Q: The target is the peptide methionine sulfoxide reductase MsrB from Pseudomonadota: MHTKTPTKTARSDAEWRAQLTAEQYYVTRQHGTEQAFTGPNWDQKAPGLYRCVCCRQALFRSETKFESGTGWPSFCQPVAPETVSEHKDRSFFMVRIEIRCAGCEAHLGHVFKDGPEPTGKRYCMNGTAMTFEPD

The starting design is a 71-residue minibinder: QEEEEVENTAEGYAYTLREIQRLERRAKHYKGRQRRRLLRLLRRLRRKVLRGEDLADIYREARERLKEFLP

Co-folded model of the target and the binder:
Amino acid sequence: MHTKTPTKTARSDAEWRAQLTAEQYYVTRQHGTEQAFTGPNWDQKAPGLYRCVCCRQALFRSETKFESGTGWPSFCQPVAPETVSEHKDRSFFMVRIEIRCAGCEAHLGHVFKDGPEPTGKRYCMNGTAMTFEPD
Amino acid sequence: QEEEEVENTAEGYAYTLREIQRLERRAKHYKGRQRRRLLRLLRRLRRKVLRGEDLADIYREARERLKEFLP
């Protein structure tokens, strides 16, 4: 098992717009949200790896994915704690903890404390922010 | 316990209206029934704000109802 230090990726806003689809850009660079049950991989069950759509950093393994019933892909932990960063988010009538990719600051989703063992955490992610790489 | 309290002041109502406006702009990225349901909720919340209803009650309702639209 390789332990990887997150690689920082810096690109201009124009470069991100050129690299990403409009929907990917909206979610990852403009803190957007995909509609529940419509994005990729909420129902994905195959073994594999979820990578940041922007910088390709490994973020989550399928083994930590669980069915949450929310219509967004949900994980109990990232591949390593340093691959994501946490930010308090007070928007939209709520106080939540935003999860960003540590490699490029892409918005990924939010983490909640109502998840299953072993962590008790639910990383509720936008499927549009990630790509699935089957084993 | 509630995570945030917004006071029933002119500033609190103005802030709340801006939050509603932000969600109205985001609703453009939803489609079909979810878009219609979100917009209907936002109009209901806006009416309550404009009537001067208690913001703590408005925020409680918004948090409960917005869970299906925001991850």

How does it sit?

A: The binder's first and third helices gather around F92, F93 and M94 in a target loop. Binder residues 26 to 34 meet the target's Y26, H31, T33 and Q35, while the binder's last residue, P71, rests by the target's W72 and C124. Every structure here, and every gain, loss or tie, is a computed estimate, not a measurement.

Q: Take the best design so far as the template, and let mutations always name binder residues. L66, in the third helix, packs against the target's F93. What is predicted for binding with L66Q?

A: Decline, and a large one. The mutant has no reliable pose. A polar amide is probably a poor substitute for leucine against a phenyl ring.

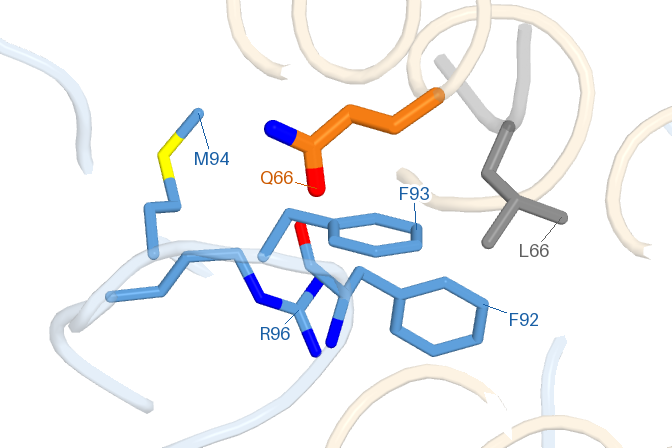
L66Q near the target's F92, F93 and M94, with the old side chain gray, the new one orange and target residues blue. Throughout, dashed lines are the polar contacts of just the one model drawn; a bond that most other predictions lack is treated as absent in the text.

Q: Rate L66A with E68K. Along the same helix from L66, E68 only grazes the target's A36 and W72.

A: Very harmful, most likely, and again no convincing pose emerges. Alanine may leave a gap beside the target's F93, but the charge reversal could also contribute.

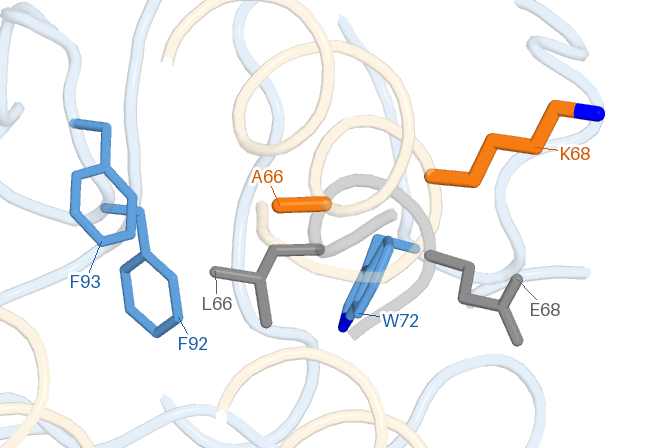
L66A and E68K with the target's W72, F92 and F93.

Q: E3, in the opening loop, lies against the target's V95, and Y59, in the third helix, against its F93. Tell me what E3Q with Y59W does to affinity.

A: It raises predicted affinity, and this mutant becomes the template. Q3 hydrogen-bonds to the target's V95 backbone, W59 keeps the F93 contact, and the binder's E19 gains a hydrogen bond to the F93 backbone. The neutral amide and the broader ring could each help.

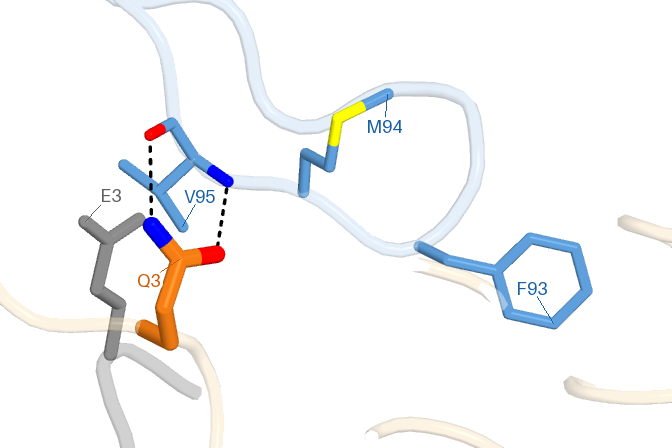
E3Q beside the target's F93, M94 and V95.

Q: E19, in the first helix, bonds to the backbone of the target's F92 and F93. It also packs against F93, as does A62 in the third helix. Does E19F with A62M bind more tightly or more loosely?

A: Far more loosely, by prediction, with no dependable pose. Phenylalanine's side chain cannot make those hydrogen bonds, and methionine may crowd F93. Either could be responsible.

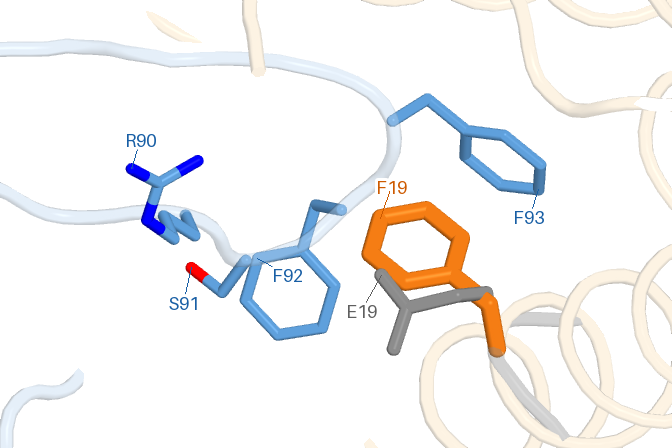
E19F, laid onto the earlier design's pose, with the target's R90, S91, F92 and F93.

Q: F69, late in the third helix, just brushes the target's T33 and W72. A verdict on F69M?

A: Decline, predicted to be steep. M69 still skims W72, and the binder's E19 loses its bond to the target's F93 backbone. Such faint contacts at position 69 don't explain the size of the drop.

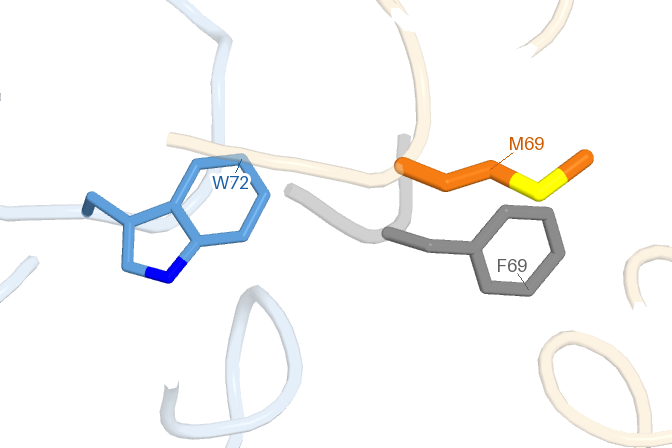
F69M beside the target's W72.

Q: T16, in the first helix, is now in marginal contact with the target's F93, and loop residue Y30 rests on its Q35. How do you rate T16S with Y30F?

A: Beneficial, according to the prediction, so both mutations join the template. One removes a methyl and the other a hydroxyl, yet both residues keep the same contacts, which leaves the gain unexplained.

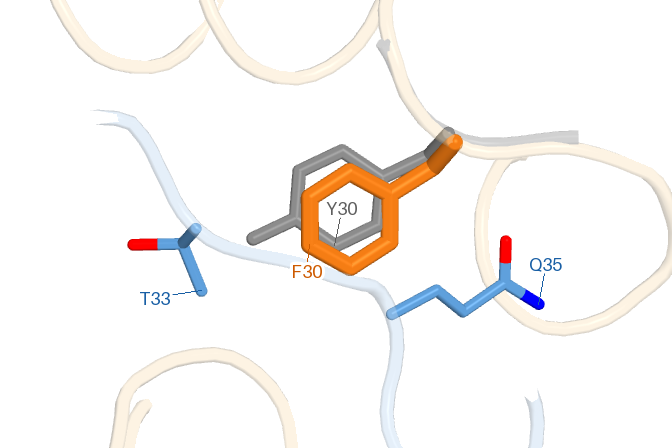
Y30F with the target's T33 and Q35.

Q: The terminal P71 packs against the target's T33, W72 and C124, and its backbone hydrogen-bonds to R96 and H110. What does P71Q do to affinity?

A: It leaves computed affinity about unchanged, and the template keeps proline. Q71 retains those contacts and adds hydrogen bonds to the target's N126 and M125 backbone. Meanwhile the binder's E19 and Q34 lose bonds to the target's F93 and A36 backbones, perhaps cancelling the benefit.

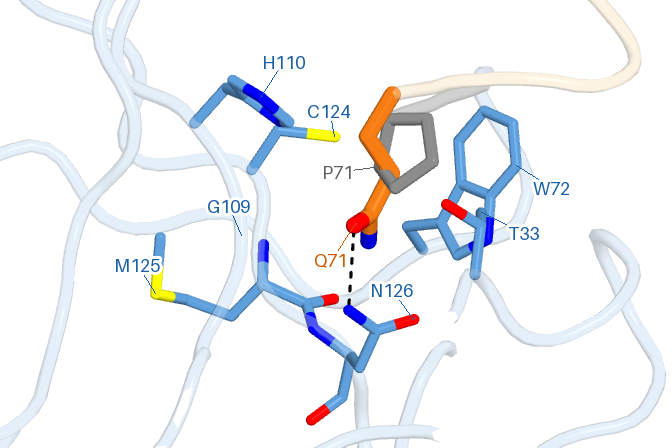
P71Q among the target's T33, W72, H110, C124, M125 and N126.

Q: W59 lies against the target's F93. Is W59M tighter or looser than the template?

A: Much looser, as modelled. M59 still reaches F93, but the binder's Q3 leaves the target's V95, and E19 loses its F93 backbone bond. A broad, rigid ring may steady this loop better than a flexible chain.

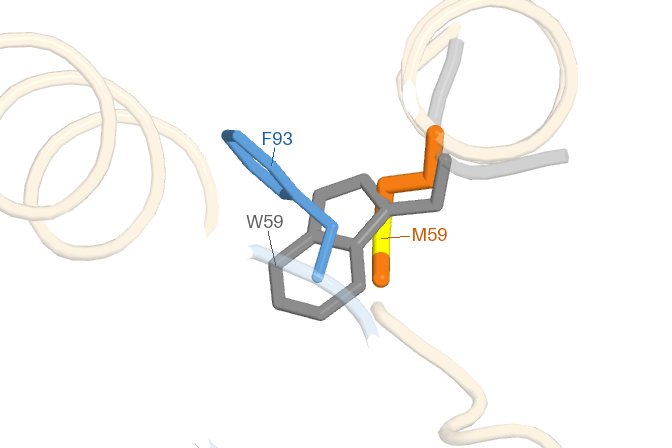
W59M next to the target's F93.

Q: Q3 packs against the target's V95 and bonds to its backbone, while F30 rests on its Q35. Sum up Q3E with F30Y, both returns to the starting residues.

A: A predicted decline. Y30 keeps the Q35 contact, but E3 hardly reaches V95, and the binder's E19 loses its F93 backbone bond. The binder's E2 moves onto V95 and forms a salt bridge with the target's K88, apparently without compensating. Glutamine can donate a hydrogen bond where charged glutamate cannot, though the mutations aren't separated here.

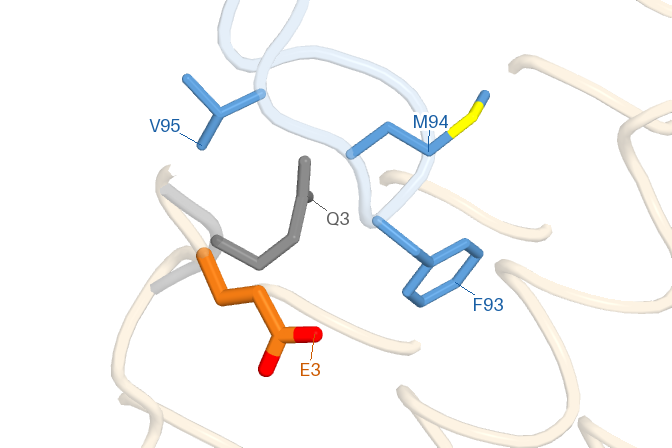
Q3E beside the target's F93, M94 and V95.

Q: E2, in the opening loop, grazes the target's V95, and L66 packs against its F93. Your rating of E2L with L66F?

A: Harmful, most likely. L2 has no lasting target contact. F66 still meets F93, and the binder's S16 now packs there too, but Q3 comes off V95 and E19 loses its F93 backbone bond. The bigger ring may shift the target loop, or L2 may unsettle its neighbour Q3.

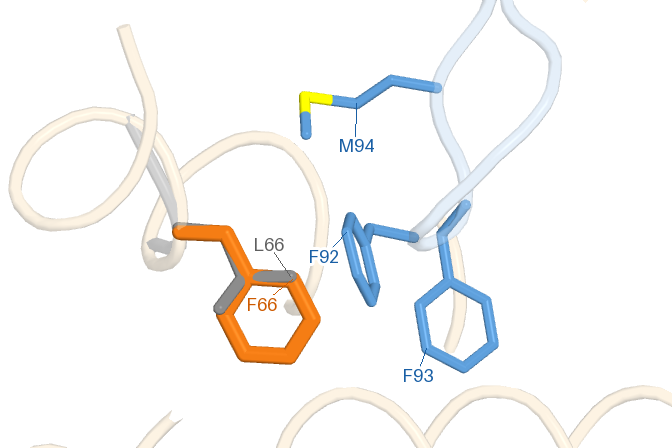
L66F with the target's F92, F93 and M94.

Q: L42, in the second helix, has no consistent contact with the target. Tell me how L42A affects affinity.

A: It is predicted to raise it, and the mutant becomes the template. A42 stays clear of the target too. However, the binder's L45 now packs against F93, while L23 leaves F92 and F93 and Q34 loses its A36 backbone bond. The smaller side chain may let the helices repack around F93.

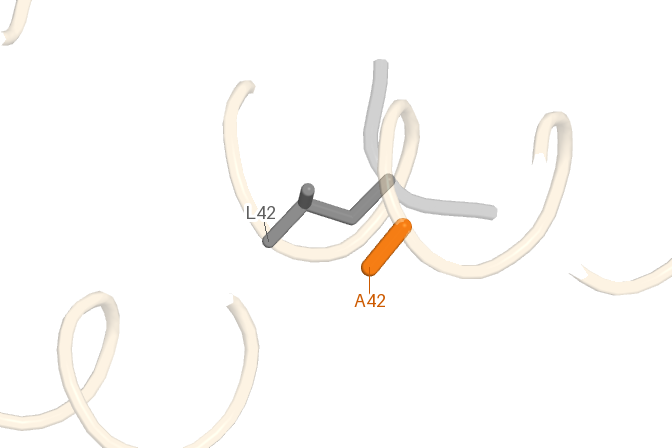
L42A, with no target residue close enough to be drawn.

Q: E19 bonds to the target's F92 and F93 backbone and packs against F93, and F30 lies on its Q35. Does E19D with F30M hold more tightly or more loosely?

A: More loosely, in the prediction. D19 keeps both bonds and adds packing against S91 and F92, and M30 stays on Q35. But the binder's R26 loses hydrogen bonds to the target's Y26 and H31 backbone, and Q3's packing moves from V95 to M94. Either the shorter acid or the missing ring might shift the fit.

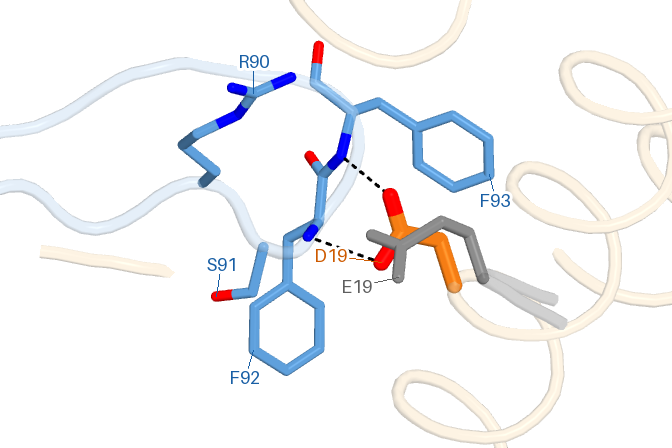
E19D with the target's R90, S91, F92 and F93.

Q: A62 presents just a methyl to the target's F93. Describe A62H.

A: Decline, a large one as computed. H62 makes no steady target contact, and F93 picks up the binder's E4, V6 and Y15. Q3 loses V95, and E19 its F93 backbone bond. Histidine probably fills space that F93 needs, displacing it.

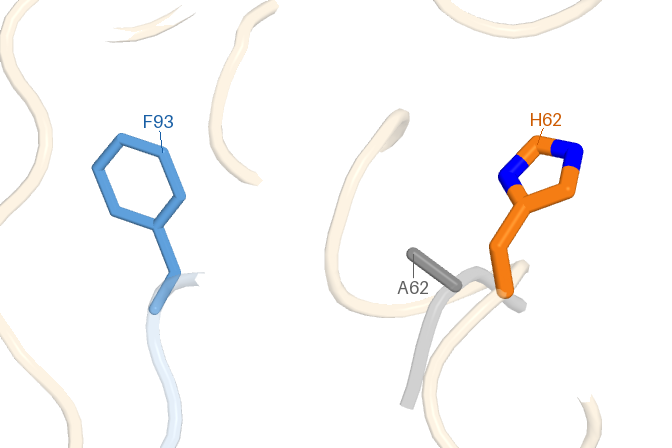
A62H beside the target's F93.

Q: F69 only skims the target's T33 and W72. Rate F69V.

A: Neutral, most likely, so the template stands. V69 grazes W72, the binder's R26 gains packing against the target's G32 and T33, and P71 loses C124. A ring seems dispensable here. The contacts don't show why valine is tolerated when methionine, on an earlier template, is not.

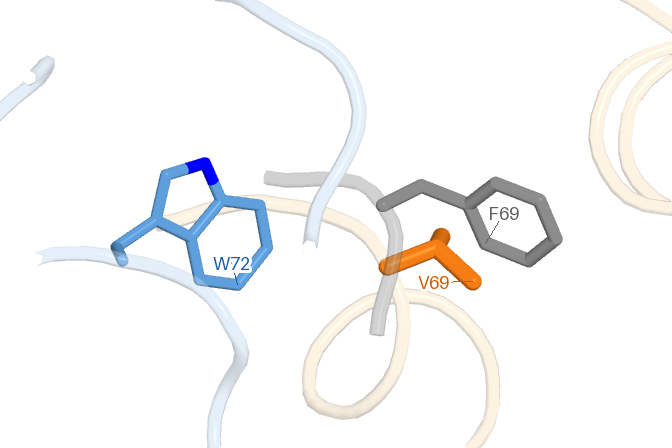
F69V beside the target's W72.

Q: Q3 bonds to and packs against the target's V95, and H29, in the first helix, lies against its Y26. What does Q3I with H29M do to affinity?

A: It lowers predicted affinity. M29 keeps the Y26 contact, but I3 scarcely meets V95, and the binder's R63 loses its bond to the target's F93 backbone. E2 takes over V95 and forms salt bridges with the target's K88 and R90. As with Q3E, the missing amide is a plausible cause, though not isolated.

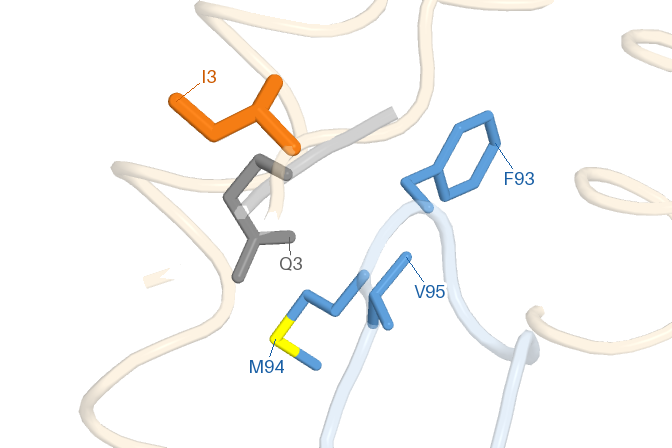
Q3I beside the target's F93, M94 and V95.

Q: W59 still packs against the target's F93. With L42A now in the template, is W59M tighter or looser?

A: Looser again by prediction, though less drastically. M59 touches F93, but the binder's L45 no longer does, and E19 again loses its F93 backbone bond. New packing by the binder's L23 on F92 and R26 on G32 apparently cannot make up for the lost ring.

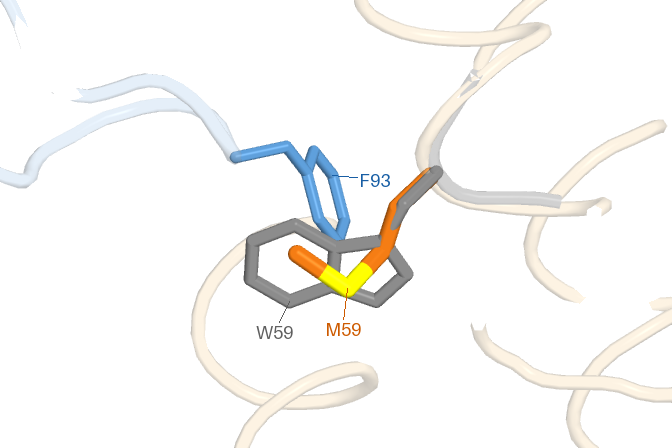
W59M next to the target's F93.

Q: R22, in the first helix, packs against the target's S91 and F92, and A62 against its F93. A verdict on R22E with A62F?

A: Decline, predicted to be severe. E22 keeps only F92, and F62 has no stable target contact. F93 picks up the binder's V6 and Y15, Q3 leaves V95, and E19 loses its F93 backbone bond. The resemblance to A62H suggests crowding at position 62, although the charge reversal may add to it.

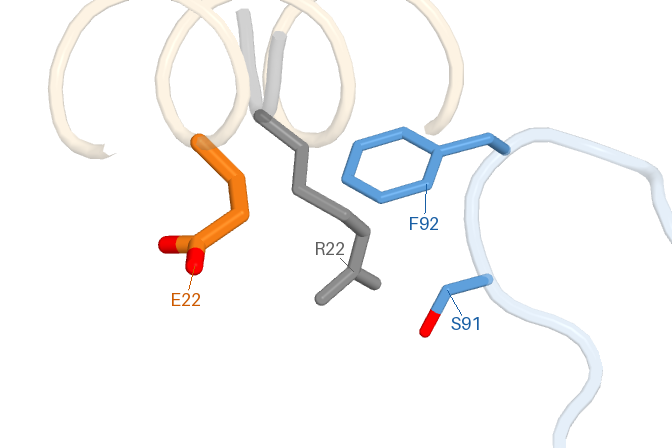
R22E with the target's S91 and F92.

Q: Which design is best overall?

A: The template carrying E3Q, T16S, Y30F, L42A and Y59W: QEQEEVENTAEGYAYSLREIQRLERRAKHFKGRQRRRLLRLARRLRRKVLRGEDLADIWREARERLKEFLP

It is predicted to bind far better than the starting design, with a confidently modelled interface.

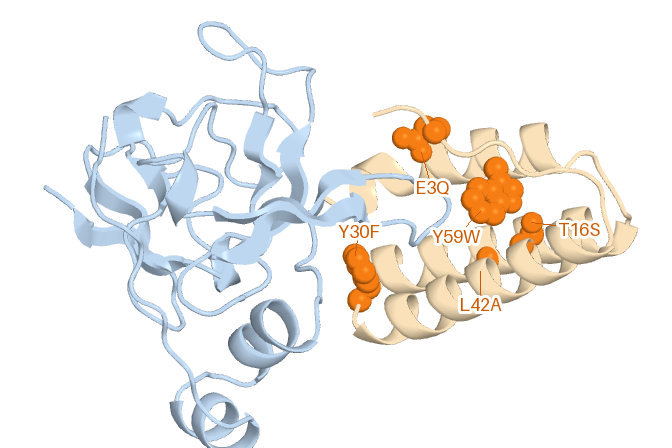
The whole final complex, with the target pale blue, the binder pale orange and side chains that differ from the start as orange spheres.

Q: What does this target want from a binder?

A: The predictions favor a snug, largely hydrophobic cradle for the target's F92 and F93. On the binder, that means a broad aromatic at 59, a small residue at 62 and leucine at 66, supported by I20, L45 and L70. Alanine at 42 seems to help indirectly.

They also favor polar side chains that meet the target loop's backbone: Q3 at V95, E19 at F92 and F93, and R63 at F93. E19's bond to F93 disappears in many mutants predicted to be weaker. Further along, the binder's R26 bonds to the target's Y26, H31 and T33, F30 rests on Q35, and position 71 accepts proline or glutamine. S16 and F30 are favored as a pair.

The predictions argue against bulk at 62, glutamine at 66, and methionine at 59 or 69. Extra salt bridges or hydrogen bonds at the binder's ends bring no predicted gain when the hold on the F93 backbone loosens.